The binder covers a patch of strands and flanking loops on a tail fiber protein, where small hydrophobic side chains and glycines lie among polar and aromatic residues.

The target sequence is: MTLPSSGSLSTQQINVELGNPQDARLDVNAAEMRILCGAATTGQVSIAGAYGRMPTGQYILTSAQLQAAPNAQYGYRVFATGSKINNIVFKGYNLTIVAWNDYDKVLGIGVDQTNAPTNLVTNFWSSVTGYLGAPTQYTSDLGGNTVYGWTWNGTNPFPVSSVQMVQIV

The starting design, an 80-residue minibinder, is: MTEEEKLMRFVFANMKFEELIKILREGATQTVGGKKFYLQPYSEEEVEKVIEEYEEEGKTMQELASEIVESGRIKEIPVN

All structures and outcomes here are computed, so any claim about binding reflects a predicted interface and no measurement. The binder's first helix lies across the patch, flanked by its first strand and fourth helix. Each trial alters the best design so far, the parent. Changes are always in the binder, and the residues they contact are the target's.

The first trial is E3A/V32I. E3, in the first helix, hydrogen-bonds to T151, and V32, in the first strand, rests on T139. The pair underperforms in silico. I32 additionally reaches Q137, but A3 only grazes Q137 and T151, so the added packing may not repay the lost hydrogen bond.

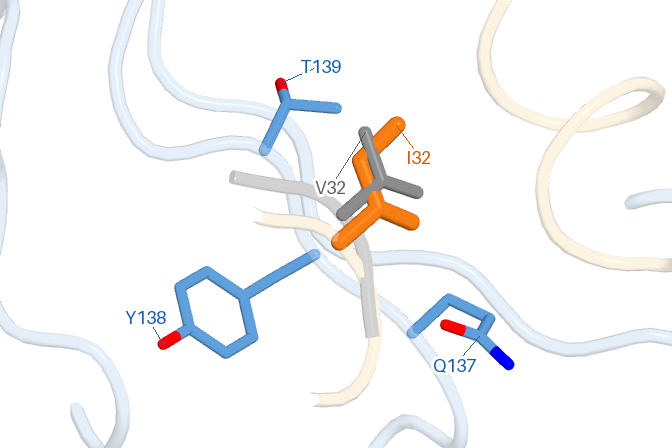
V32I beside target Q137, Y138 and T139, with the old side chain gray, the new one orange and target residues blue. Dashes in these pictures mark polar contacts in a single prediction; the text follows the consensus of the predictions, so the two can differ.

N14W replaces a first-helix asparagine that hydrogen-bonds to Q73 and lies against R77 and I97. The change is computed to be strongly unfavorable. No reliable bound arrangement emerges, and the indole is probably too bulky for this spot.

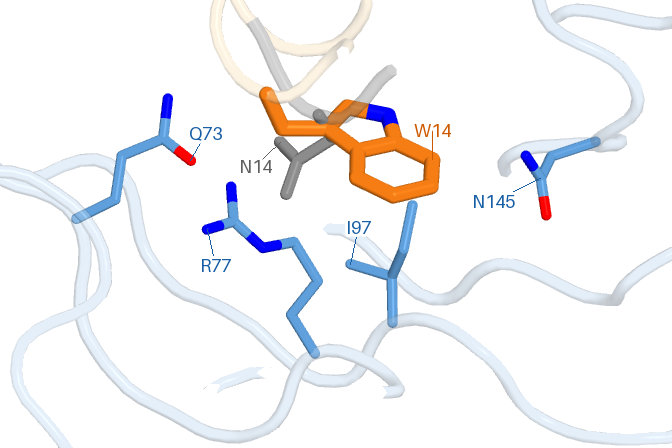
N14W with target Q73, R77, I97 and N145.

In L7S/I23Y/T31Q, the first-helix leucine covers Q137, Y138 and T139, the second-helix isoleucine touches L142, and the strand threonine skims Y138 through S140. This variant underperforms badly in silico and cannot be placed with confidence. Losing the leucine's hydrophobic surface could matter, but the three changes are inseparable here.

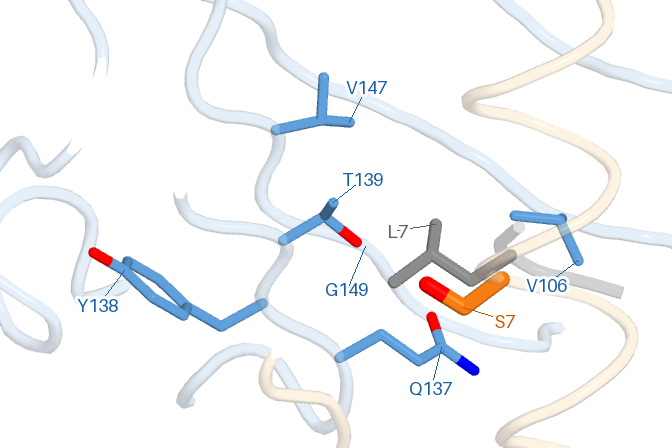
L7S with target V106, Q137 through T139, V147 and G149.

Q30L/Q62F exchanges two glutamines. Q30, in the strand, leans on L142, while Q62, in the fourth helix, contacts Q67 and N71 and hydrogen-bonds to Q67, Q73 and N101. The pair greatly outperforms the parent in silico and replaces it. L30 stays on L142, and F62 spreads over Q67, N71, N101 and Y103. Backbone hydrogen bonds also appear from binder A13 to R77 and binder G34 to Y138. Nonpolar packing seems to outweigh Q62's lost hydrogen bonds, though neither change can be credited alone.

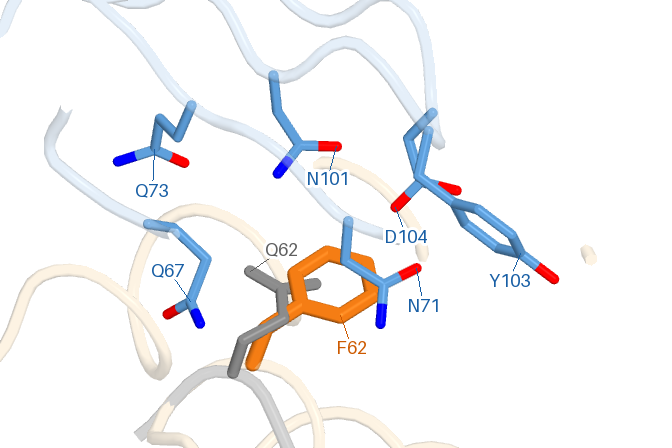
Q62F among target Q67, N71, Q73, N101, Y103 and D104.

K16P alters the loop after the first helix, where the lysine lies on F79. The computed result is essentially unchanged, and the parent stays. Proline makes no lasting contact, and the A13–R77 bond and N14's contact with I97 disappear, suggesting some slack at this edge.

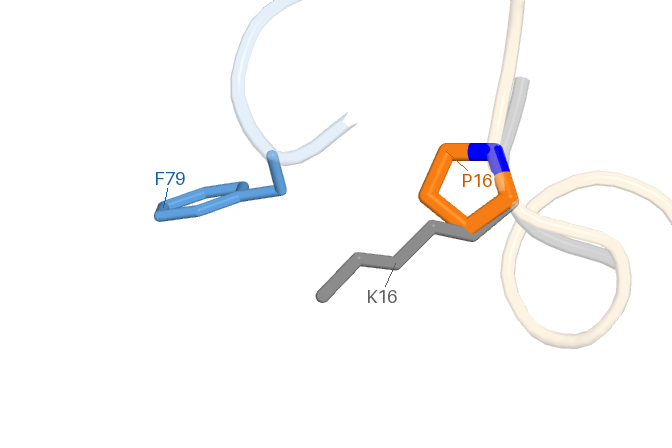
K16P next to target F79.

K6H/V11A/N14I runs along the first helix, where K6 meets D104, V11 touches L142 and V147, and N14 sits on R77 and I97. The combination is computed to be unfavorable. H6 stays on D104, and I14 keeps both neighbors and adds a backbone bond to R77, but A11 no longer reaches V147. The binder's E3–T151, R9–Y103 and A13–R77 contacts also go, while E4 picks up Q137. Thinner packing and less positive charge near D104 are both plausible costs.

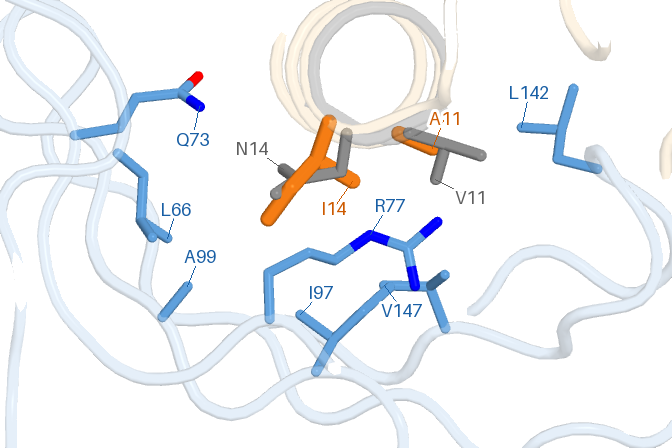
N14I and V11A with target Q73, R77, I97, L142 and V147.

K6T/M61N changes the lysine on D104 and a fourth-helix methionine that just brushes Q67. In silico, it underperforms by a wide margin. Both replacements keep those contacts, while E3 loses T151 and R9 loses Y103. That hardly explains so large a drop, although removing a positive charge beside an aspartate may contribute.

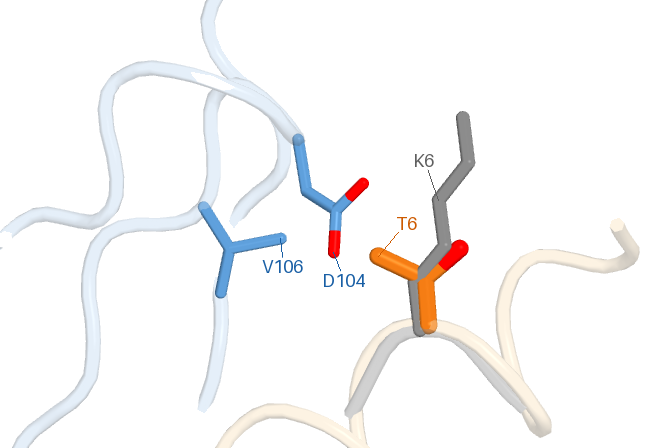
K6T with target D104 and V106.

L7M changes only the leucine lying over Q137, Y138 and T139. It performs about as well as the parent in silico and is not kept. The flexible methionine trades Y138 for V147 and G149, and the backbone bond to R77 passes from A13 to N14. The exchange looks even.

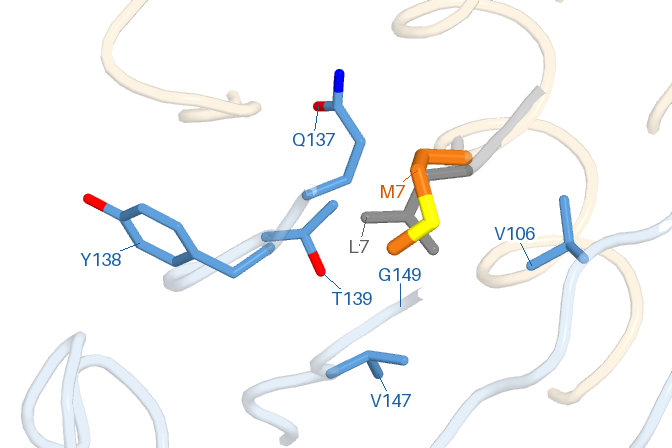
L7M with target V106, Q137 through T139, V147 and G149.

V11M/G33I replaces the valine on L142 and V147 and a loop glycine whose backbone pairs with that of Y138. Together they are computed to be highly unfavorable. M11 leaves both hydrophobic partners for T139. I33 keeps the pairing and touches Q137, and binder T31 gains a backbone bond to T139 as G34 loses its bond to Y138. As with alanine, position 11 loses V147, hinting that valine's size fits, though the glycine change could also be responsible.

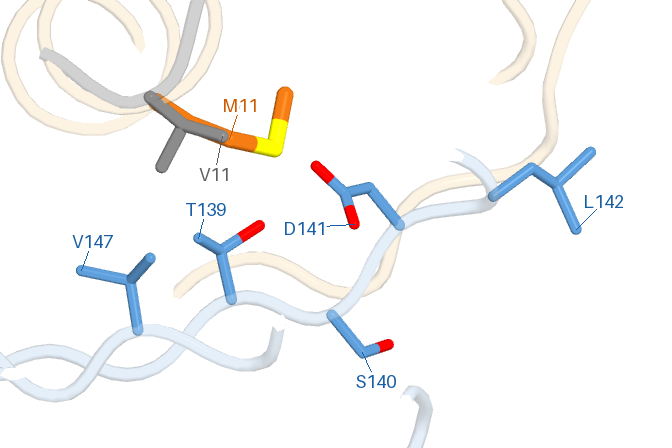
V11M with target T139 through L142 and V147.

F10L shrinks a first-helix ring seated on I97, A99, N101, V106, G108 and V147. The variant underperforms in silico. Leucine retains only V106 and G108, and its neighbors gain some contacts and lose others. The small alanine and glycine of this floor probably leave a hollow that a flat ring fills better.

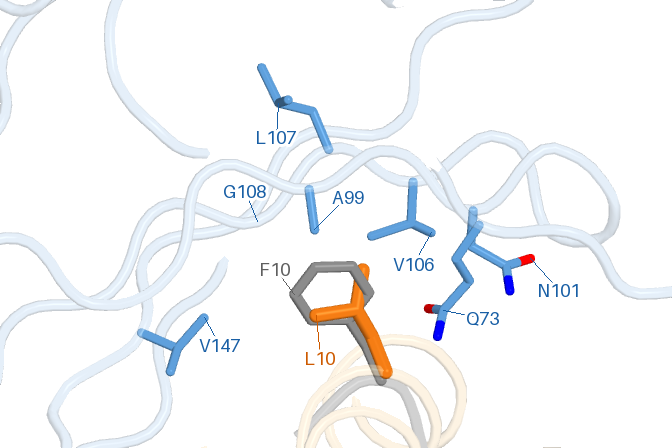
F10L with target A99, N101, V106, G108 and V147.

In A13R/E19F/G33K, the first-helix alanine bonds through its backbone to R77, the second-helix glutamate grazes G143, and the glycine pairs with Y138. The set is computed to be very unfavorable, with no trustworthy binding mode. All three add bulk, and G33 is again replaced, but the cause remains unresolved.

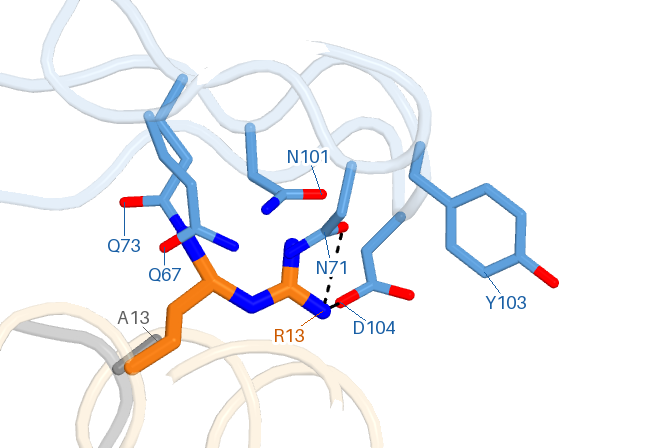
A13R with target Q67, N71, Q73, N101, Y103 and D104.

F12K/N14F/F62Y alters the first-helix ring on L142, the asparagine on R77 and I97, and the ring spanning Q67, N71, N101 and Y103. It underperforms severely in silico, and its placement is uncertain. An aromatic at 14 recalls the tryptophan result, though a charge beside L142 or the new hydroxyl could also hurt.

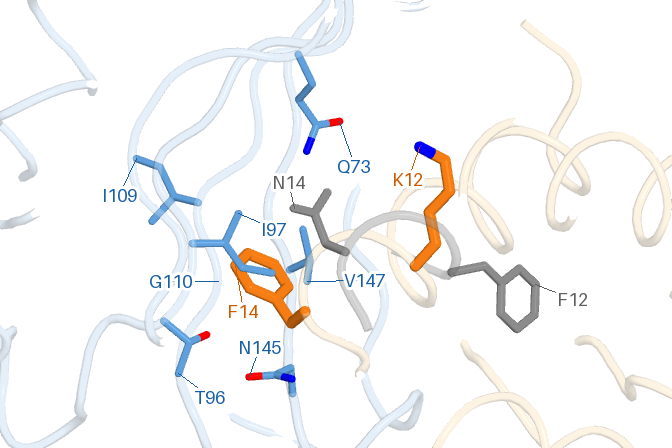
N14F and F12K laid onto the parent's pose, with target Q73, I97, N145 and V147.

F12L/E19S shortens the residue on L142 and the one skimming G143. The computed effect is neutral, so the parent remains. L12 still meets L142, S19 has no stable partner, and the binder's R9–Y103, N14–I97 and M15–L142 contacts lapse. Position 12 apparently does not need a ring.

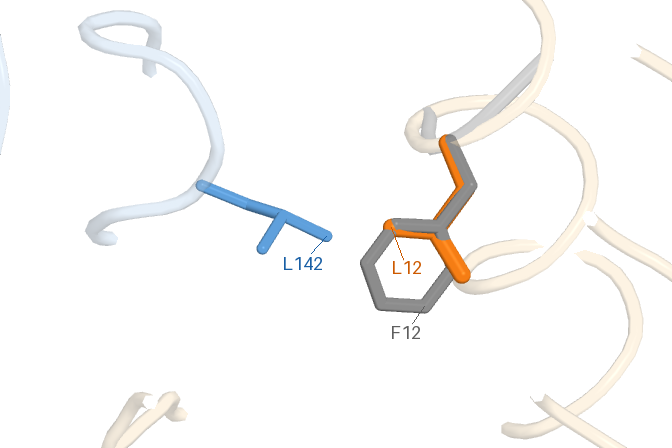
F12L against target L142.

K6D/F12Y changes the lysine on D104 and the phenylalanine on L142. The pair is computed to be sharply unfavorable, and no dependable pose results. An aspartate facing D104 would be expected to repel it, but the tyrosine's share is unknown.

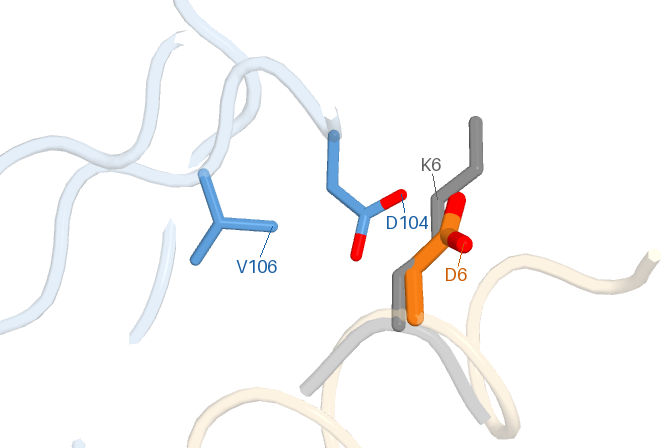
K6D laid onto the parent's pose, with target D104 and V106.

L7M/F12L/A13M changes three first-helix residues, which respectively cover Q137 through T139, touch L142 and bond to R77. This variant outperforms the parent in silico and takes its place. M7 again reaches V147 and G149, L12 holds L142, and M13 keeps the backbone bond while extending onto Q67 and Q73. Binder T31 gains a hydrogen bond to D141, while M15–L142, G34–Y138 and F62–N101 are lost. The first two changes appeared in neutral trials, so M13's added packing is a possible explanation, but A13M is never tested alone.

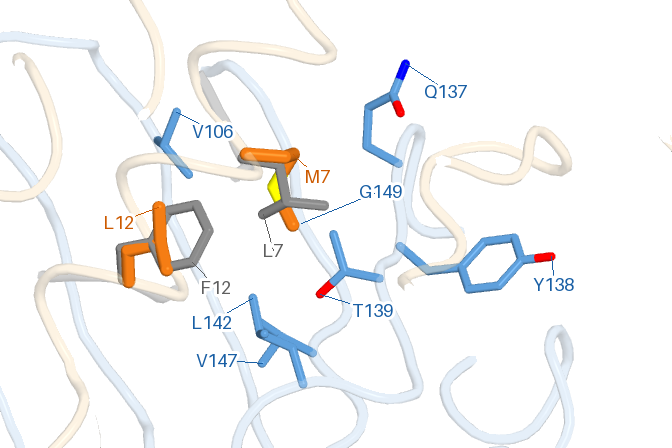
L7M and F12L with target Q137 through T139, L142, V147 and G149.

L30F enlarges the strand residue resting on L142. The change is computed to be favorable and is carried forward. The ring covers D141 as well as L142, binder M15 returns to L142, and E19 hydrogen-bonds to the backbone of G144. Broader coverage of this loop probably outweighs the lost N14–R77 and T31–D141 hydrogen bonds.

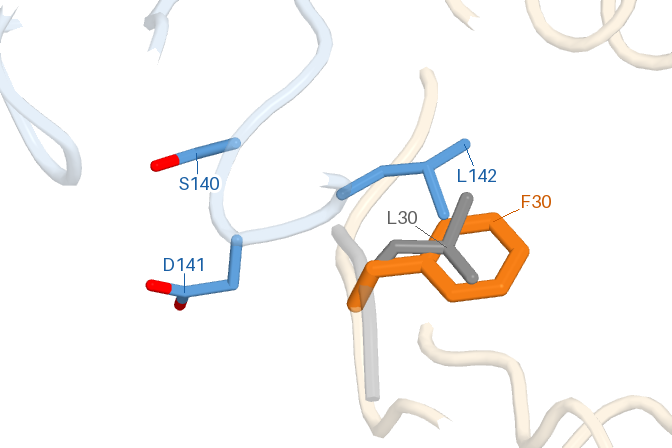
L30F with target S140, D141 and L142.

The best design overall carries L7M/F12L/A13M/Q30F/Q62F. It far outperforms the start in silico, and its interface is predicted with confidence.

Its sequence is: MTEEEKMMRFVLMNMKFEELIKILREGATFTVGGKKFYLQPYSEEEVEKVIEEYEEEGKTMFELASEIVESGRIKEIPVN

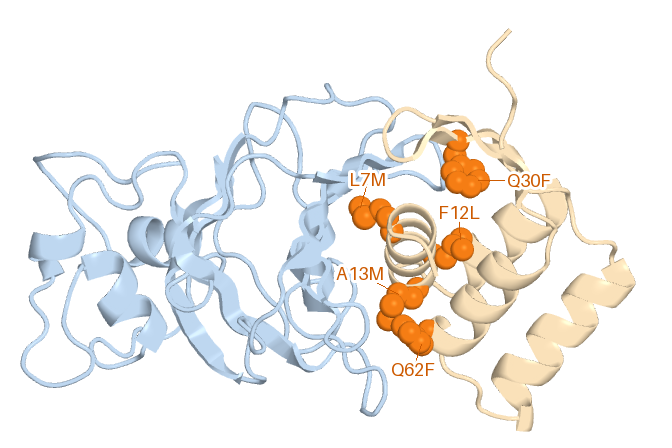
The final complex, with the target pale blue, the binder pale orange and side chains that differ from the start as orange spheres.

The predictions favor a binder anchored by phenylalanine at 10, over the target's A99, V106 and G108, with valine at 11 against L142 and V147 and leucine or methionine at 7. Target L142 is best surrounded by nonpolar side chains, with leucine or phenylalanine at binder position 12 and phenylalanine at 30. On the opposite flank, the favored design puts methionine at 13 on Q67 and Q73 and phenylalanine at 62 on N71 and Y103, although each arrived with other changes.

The favored polar features are K6 and R9 facing target D104, the arginine forming a salt bridge, a compact N14 bonded to Q73, and backbone pairing from binder T31 and G33 to S140 and Y138. The predictions argue most directly against tryptophan at 14 and leucine at 10. With less certainty, because the changes came in groups, they also discourage phenylalanine at 14, removing or reversing the charge at 6, resizing V11, placing polar residues at 7 or 12, and replacing G33.